Target, an S-protein homolog from rosids: MTTRSLWFLTMFLLVLSRCEGWMFPKTQTVNVTNVLGLDLTVHCKSKDDDLGVKLLHHNGYFTFRFKPNFVDNTLFYCSFAWKNNFHWFDIYSVQRDDDKCDDNYCSWIVQPLGPCMWNKDKKIFNDCFPWNKA

Starting antibody Fv (each chain numbered sequentially; H: is heavy, L: is light, and target residues have no prefix): VH: QVQLQQPGTDLVKPGASVKLSCKASGYTFTDYTIHWVKQRPGQGLEWIGNIFPHNSLSNQNEKFKNKATLTVDKSSSTAYMHLSSLTSEDSAVYYCAIEQGDTDYWGQGTTLTVSS VL: DIVMTQSQKFMSTSVGDRVSVTCKASQNIDEAVAWYQQKPGQSPKALIYSADNRASGVPDRFTGSGSGTDFTLTISDVQSEDLTEYFCEQLYTLHATFGGGTKLEIK

This is the structural model for those sequences.
């Protein structure tokens, strides 16, 4: 192997290692906790996955994990139902959430006016969103 | 069979700190949020905060932001509340509680006395 | 913060009577109200959640009603063991708040 060939291989490997984080995104975890004071039915889906129906008692939670796809802009959308209420919300969106989750852990609480995400900088659930419009 | 065990009493001096415990049994510890409630004689119930044992995130009443720190130890199924810079205003009964389905479970409360 | 007001600190009643304990929220909280009973020297116990749902093991004589800002706990056929203290709690926000309490007394 020539000195020039080794130098090109070394430079190629260095370029690949710098791109690894961009091309191979880290697993995200989404946690959803019911703080409504009553039973909540949640059903989340993405383009490729149906996570099934979850019944969450008050303070109950569920989690799911995935690797985001930045080309297709990974989206998980969910229905939320309790008593006479029915709402939709995009619980994970690459565009909105890529840099907001705390160490790839996106924590949400479900309140009557909408869900709130854990704010990693302020250490409180104050990133609140209205339900999607019908 | 769900139980939340709290020490019955604790006596501390002003300016000190105390760590109150709440040991859970009879259920899966990480499945339910633990609430902490303060009750002074004649003043009713006051929510201090809660902690989600599954991810150790906590939320607190602003009034207690610099007074109370909530933690959990999953290995011992125990929740803790650390109270700092104690004054006579902190003398109270402190409860831990969970809600499971359509029922609740409360500890028997720890009576904290702050006295010189 | 959402303030929960129980305007009556004390209420007099007799065994066998019907009594209503009221609670008013400072804003609309839908049905996100719980009611608790506390006997002297004991921890609180949930009676009603979601404004009108009876907790497990709670006698039928306890009923809850209301929506929005005005909530009521009604005790029909009052028993001697019911002559104790009752609190409302809002669960509409993460920062839960309690009412000041209402003590039911004889007479």
């Amino acid at each position: 192997m020539t000195t020039r060939s080794l130098w090109f291989l070394t430079m190629f490997l260095l370029v690949l290692s710098r791109c690894e984080g961009w091309m191979f995104p880290k697993t995200q975890t989404v946690n959803v906790t019911n703080v409504l004071g009553l039973d909540l039915t949640v059903h989340c889906k993405s383009k490729d996955d149906d996570l099934g129906v979850k019944l969450l008692h008050h303070n109950g939670y569920f989690t799911f994990r995935f690797k985001p796809n930045f080309v297709d802009n990974t989206l998980f959308y969910c229905s939320f139902a309790w008593k006479n209420n029915f709402h939709w919300f995009d619980i994970y969106s690459v565009q909105r959430d890529d840099d907001k989750c705390d160490d790839n852990y996106c924590s949400w609480i479900v309140q009557p006016l909408g869900p709130c995400m854990w704010n990693k900088d302020k250490k409180i659930f104050n990133d609140c969103f209205p339900w999607n419009k019908a | 069979q769900v139980q939340l065990q709290q020490p019955g009493t604790d006596l501390v001096k002003p300016g000190a700190s105390v760590k109150l415990s709440c040991k859970a049994s009879g259920y899966t510890f990480t499945d339910y949020t633990i609430h902490w409630v303060k009750q002074r004689p004649g003043q009713g119930l006051e929510w201090i905060g809660n902690i989600f044992p599954h991810n150790s995130l906590s939320n607190q009443n602003e009034k207690f932001k610099n007074k109370a720190t909530l933690t959990v130890d999953k290995s011992s199924s125990t929740a803790y509340m650390h109270l700092s810079s104690l004054t006579s205003e902190d003398s109270a009964v402190y409860y831990c509680a969970i809600e499971q389905g359509d029922t609740d479970y409360w500890g028997q409360g720890t009576t904290l006395t702050v006295s010189s | 913060d959402i303030v929960m007001t129980q305007s009556q600190k004390f209420m007099s009643t007799s065994v066998g009577d019907r009594v209503s304990v009221t609670c008013k929220a400072s804003q609309n909280i839908d049905e996100a109200v719980a009611w608790y009973q506390q006997k002297p020297g004991q921890s609180p116990k949930a009676l009603i959640y979601s404004a009108d749902n009876r907790a497990s093991g709670v006698p039928d004589r306890f009923t809850g009603s209301g929506s929005g800002t005005d909530f009521t706990l009604t005790i029909s056929d009052v028993q001697s063991e019911d002559l104790t203290e009752y609190f409302c709690e809002q669960l509409y926000t993460l920062h839960a708040t309690f009412g000041g309490g209402t003590k039911l007394e004889i007479k």

The structures and binding changes described here are computed predictions, not experimental observations.

## Step 1

Judge the H:F52I variant: does predicted binding to the target drop?

Result: Yes, it drops. In CDR-H2, H:F52 rests against the target's T33, I109 and F125. The variant cannot be placed reliably on the target, but a smaller, branched isoleucine probably covers this patch less well than the aromatic ring.

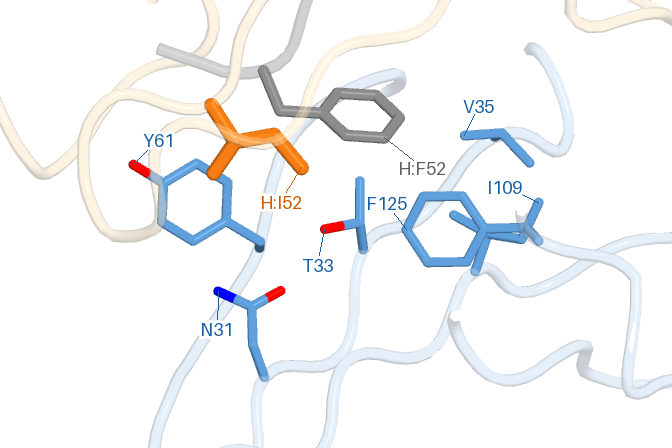
H:F52I near T33, I109 and F125, with the old side chain gray, the new one orange and target residues blue. Here and below, any dashes link polar atoms that lie close in one sampled model; only those that persist from model to model count as bonds in the text.

## Step 2

Following H:D31Y + H:F52I + H:N59M + H:E99Y, how does the binder compare with the baseline, the best design so far?

Result: It is predicted to bind far worse. In the baseline, H:D31 only grazes the target, H:N59 lies against F125 and H:E99 hydrogen-bonds to H58. The new contacts are uncertain. H:F52I is already unfavorable alone, and the other three together appear to deepen the loss.

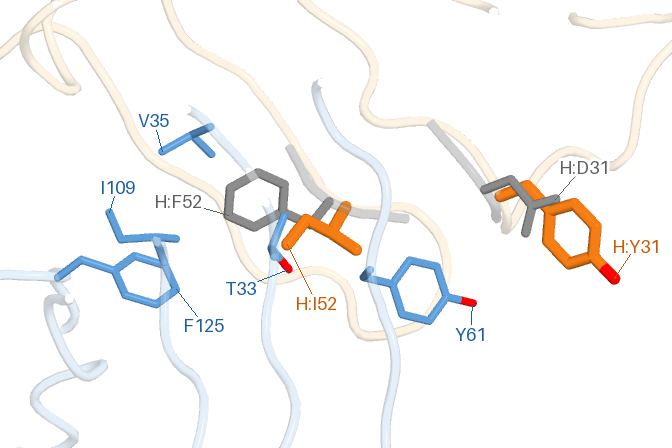
H:F52I and H:D31Y laid onto the baseline pose, with T33, Y61, I109 and F125.

## Step 3

Which tag fits L:E31W + L:Y49E + L:S50T + L:L91K: better, worse or tie?

Result: Worse, by a large predicted margin. Beforehand, L:S50 touches L38 and has a backbone hydrogen bond with K83, L:L91 meets G37, L:E31 brushes K83, and framework residue L:Y49 has no stable contact. No dependable binding arrangement emerges for the variant, and no single substitution can be blamed.

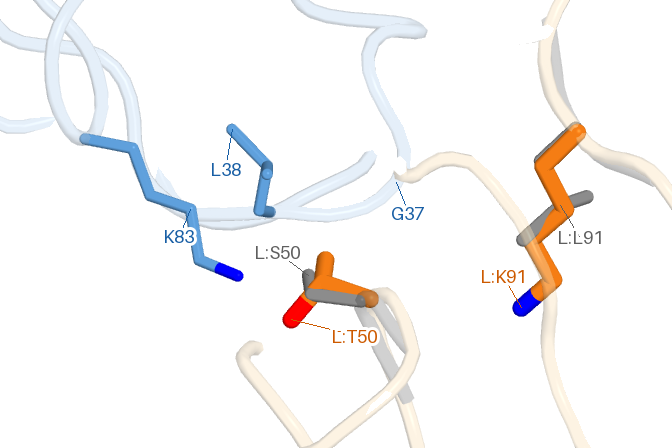
L:S50T and L:L91K laid onto the baseline pose, with G37, L38 and K83.

## Step 4

If the baseline acquires H:H54F, which way is binding expected to move?

Result: Downward, and steeply. H:H54 in CDR-H2 hydrogen-bonds to N31 and leans on Y61. Phenylalanine keeps a ring but lacks the nitrogens needed for that bond, a plausible cause, though the variant's placement is uncertain.

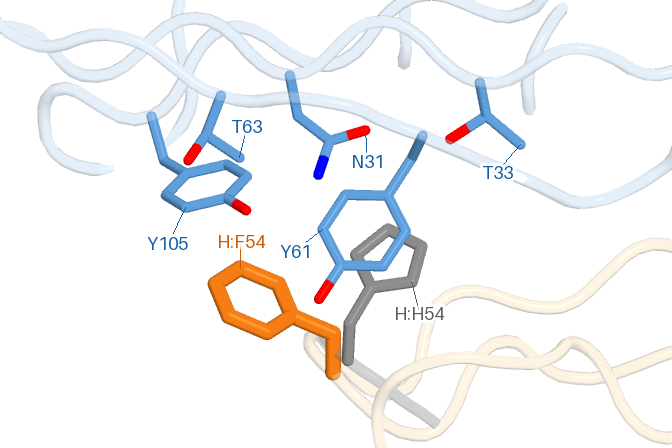
H:H54F with N31, Y61 and Y105.

## Step 5

Is H:F52T + H:L57K + H:E99H + L:S50D tolerated without loss of predicted affinity?

Result: No, predicted affinity falls. The original residues span the site: H:F52 on T33, I109 and F125, H:L57 on W118 and F125, H:E99 at H58, and L:S50 at L38 and K83. Their replacements cannot be positioned with confidence. Losing the H:F52 ring may contribute, but the effects are not separable.

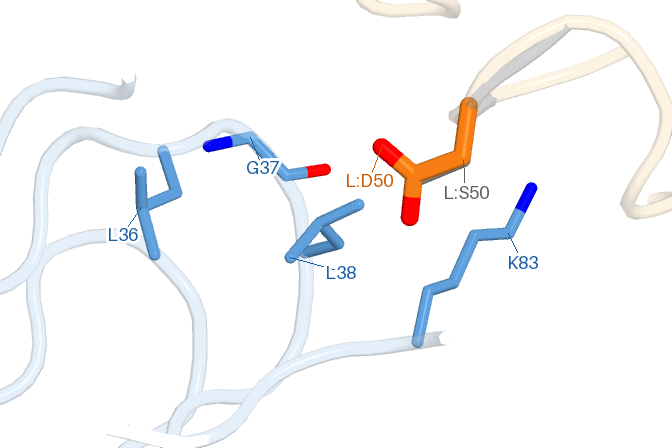
L:S50D laid onto the baseline pose, with G37, L38 and K83.

## Step 6

Judge H:H54F + H:L57I: does modelled binding drop?

Result: Yes, it drops sharply. The histidine that bonds to N31 is gone again, and the leucine against W118 and F125 changes shape. The new contacts are unresolved, but H:H54F alone gives a large loss and could account for this one.

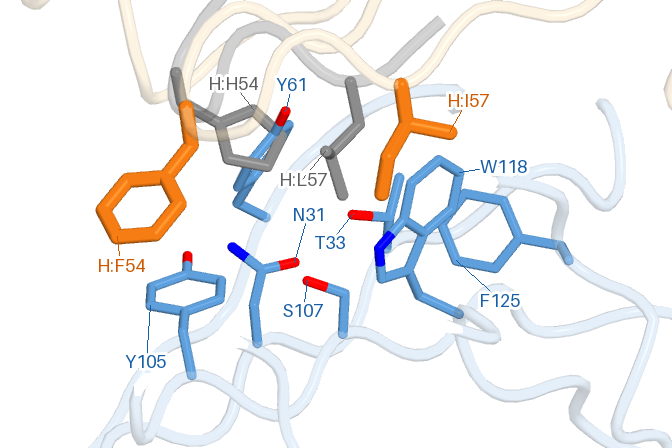
H:H54F and H:L57I with N31, Y61, W118 and F125.

## Step 7

Following H:T33S + H:N55Q + L:L91N + L:L94I, how does the binder compare with the baseline?

Result: It is predicted to bind better and becomes the baseline. H:Q55 keeps the asparagine's contact with Y105 and, being one carbon longer, reaches N31 and S107 with hydrogen bonds. H:S33 sits against the target's N59 as threonine does.

In CDR-L3, L:N91 stays on G37, adding a backbone-to-backbone hydrogen bond there and a contact with H58. L:I94 keeps V35 and trades I109 for a backbone hydrogen bond with Q111. The added bonds may together outweigh a lost salt bridge between L:D52 and K83.

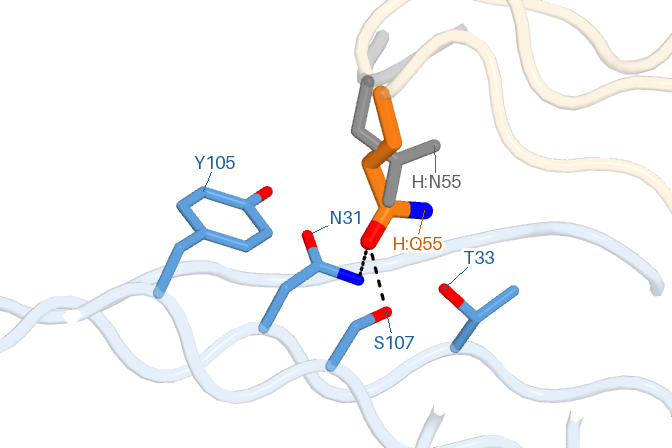
H:N55Q with N31, Y105 and S107.

## Step 8

Is L:T93G better, worse or a tie?

Result: Better in the prediction, and it is carried forward. This CDR-L3 position gives up threonine's contact with P112 and forms a main-chain hydrogen bond with the backbone of V35, perhaps helped by glycine's flexibility. Contacts also shift elsewhere: L:I94 regains I109 as H:F52 loses it, and H:T30 gains a backbone hydrogen bond with Y61. The benefit may therefore depend on its surroundings.

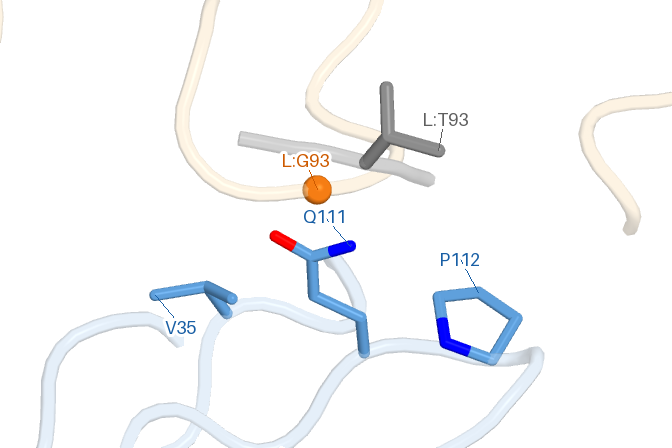
L:T93G with V35, Q111 and P112.

## Step 9

If the baseline acquires L:D30E, where does predicted binding go?

Result: Upward, and the substitution is kept. L:D30 in CDR-L1 has no lasting contact, whereas L:E30 lies against L38 and hydrogen-bonds to W82 and N85. The charge is unchanged, so the extra methylene probably brings the carboxylate within reach of these partners. H:F52 also picks up I109 and F125 again.

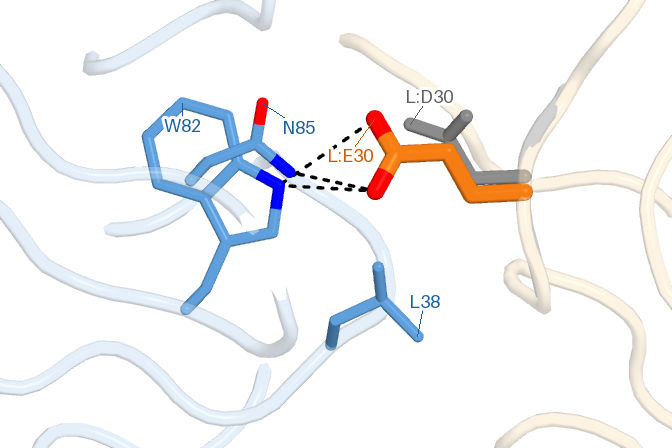
L:D30E with L38, W82 and N85.

## Step 10

Is H:S33L + H:F52V + H:S58L + L:G93Y tolerated without loss of computed affinity?

Result: No, computed affinity falls heavily. H:V52 holds none of the ring's contacts, and L:Y93 exchanges the V35 backbone bond for contact with P112. H:L33 meets the target's N59, while H:L58 only skims W118 and F125. The unchanged H:H54 also loses N31 and Y61, suggesting that the disturbance spreads along CDR-H2.

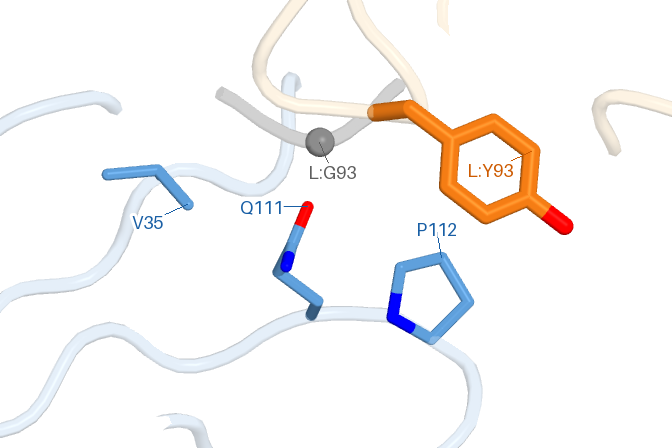
L:G93Y with V35, Q111 and P112.

## Step 11

Judge the L:E30L variant: does predicted binding drop?

Result: Yes, it drops a long way. Leucine cannot make glutamate's hydrogen bonds to W82 and N85, and it also leaves L38, merely brushing P112. Across the interface, H:F52 loses I109 and F125. Alongside the aspartate result, this suggests that the position needs both reach and a polar tip.

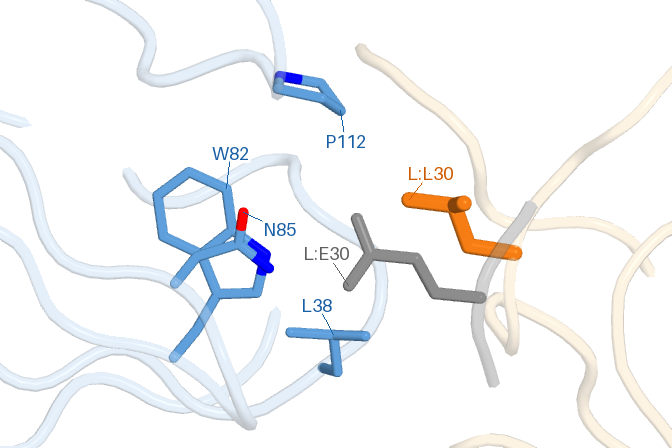
L:E30L with L38, W82, N85 and P112.

## Step 12

Following H:H35D + H:L57K, how does binding compare with the baseline?

Result: It is modelled as stronger, and both substitutions are carried forward. H:K57 retains leucine's contacts with W118 and F125 and adds a hydrogen bond to S107. Lysine plausibly suits this spot because its carbon chain can lie along aromatic rings while its amine reaches a hydroxyl. Meanwhile, H:D35 loses histidine's hydrogen bond to the target's N59, and H:Q55 loses its bond to N31. Neither substitution can be credited alone.

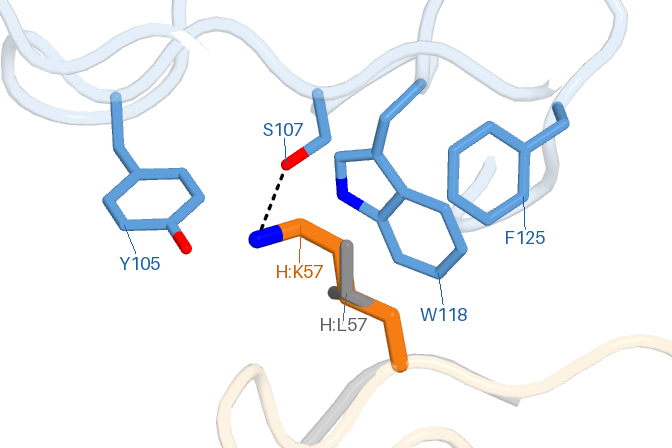
H:L57K with S107, W118 and F125.

## Step 13

Which tag fits H:Q55G + H:K57L + H:Q100N + L:N91L: better, worse or tie?

Result: Worse, as computed. Both hydrogen bonds to S107 disappear: H:G55 hardly reaches even Y105, and H:L57 keeps only W118 and F125. L:L91 preserves the backbone bond with G37, and H:100 makes no stable contact either way. The weaker hold around S107 is a possible cause.

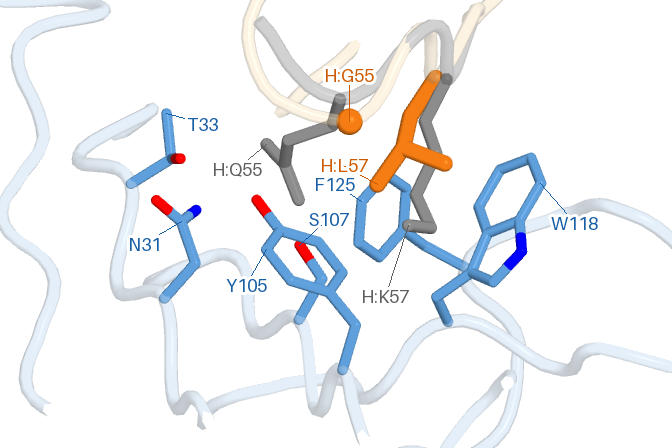
H:K57L and H:Q55G with N31, Y105, S107, W118 and F125.

## Step 14

If the baseline acquires H:K57L + L:G93T, which way is binding expected to move?

Result: Probably nowhere; it stays about flat, and the baseline stands. The H:57 bond to S107 and the L:93 bond to V35 are lost. However, L:T93 touches P112, H:Q55 recovers its bond to N31 and H:E99 settles against H58. These gains may compensate, and neither lysine nor glycine looks indispensable here.

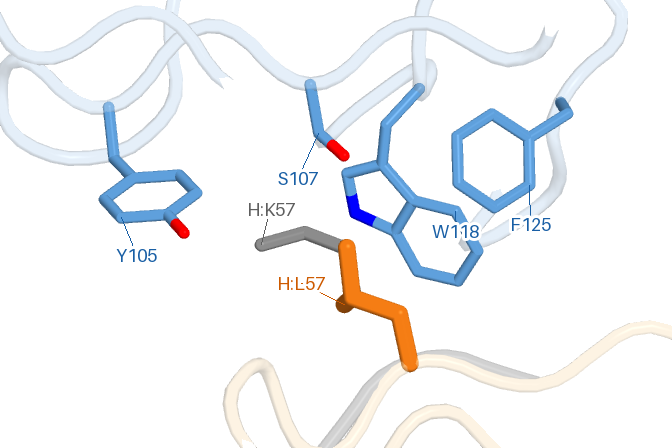
H:K57L with S107, W118 and F125.

## Step 15

Is H:Q55N tolerated without loss of predicted affinity?

Result: No, predicted affinity declines, so glutamine stays. Asparagine still touches Y105 but loses the N31 contact and the S107 hydrogen bond. Both side chains end in an amide, so this isolated reversal points to length as glutamine's advantage.

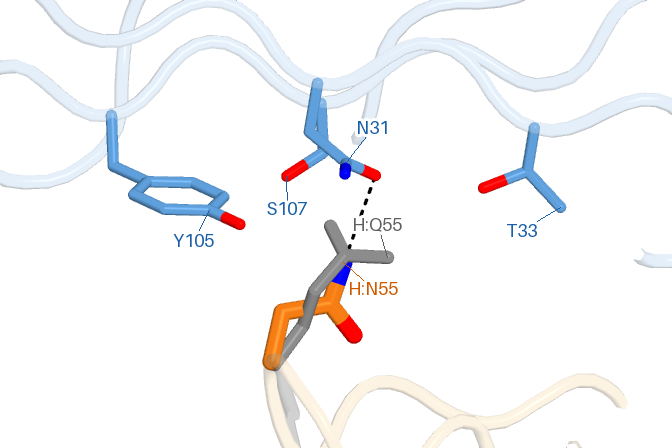
H:Q55N with N31, Y105 and S107.

## Step 16

Judge the L:S50I variant: does modelled binding drop?

Result: No, it holds roughly steady, and serine is retained. In the baseline, this CDR-L2 serine hydrogen-bonds to the backbone of G37. Isoleucine instead rests against L38, apparently an even trade of a polar contact for a nonpolar one.

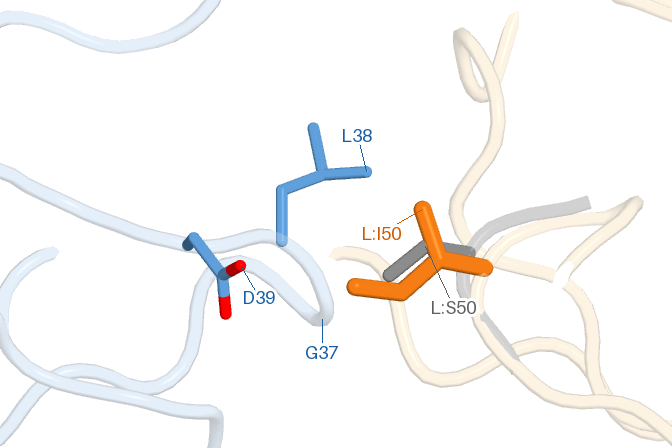
L:S50I with G37, L38 and D39.

## What does this target want from a binder?

The best design carries H:T33S + H:H35D + H:N55Q + H:L57K + L:D30E + L:L91N + L:T93G + L:L94I and is predicted to bind far better than the start.

Its sequence: VH: QVQLQQPGTDLVKPGASVKLSCKASGYTFTDYSIDWVKQRPGQGLEWIGNIFPHQSKSNQNEKFKNKATLTVDKSSSTAYMHLSSLTSEDSAVYYCAIEQGDTDYWGQGTTLTVSS VL: DIVMTQSQKFMSTSVGDRVSVTCKASQNIEEAVAWYQQKPGQSPKALIYSADNRASGVPDRFTGSGSGTDFTLTISDVQSEDLTEYFCEQNYGIHATFGGGTKLEIK

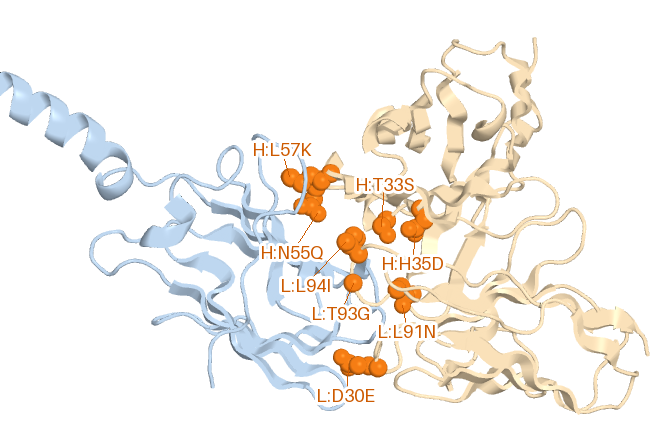
The final complex, with the target pale blue, the binder pale orange and side chains that differ from the start as orange spheres.

In CDR-H2, the predictions favor an aromatic H:F52 over T33, I109 and F125, a hydrogen-bonding H:H54 at N31 and Y61, and a glutamine at H:55 long enough to reach S107. At H:57, both lysine and leucine cover W118 and F125, with lysine favored when introduced alongside H:H35D.

On the light chain, they favor glutamate at L:30, reaching W82 and N85. L:N91, L:G93 and L:I94 make backbone hydrogen bonds with G37, V35 and Q111, though the need for those exact side chains is less certain. L:50 accepts serine or isoleucine.

The predictions argue against replacing the H:F52 ring with a smaller side chain, making H:54 or L:30 nonpolar, and shortening H:Q55 or L:E30, where one carbon appears to decide whether a polar group reaches its partner.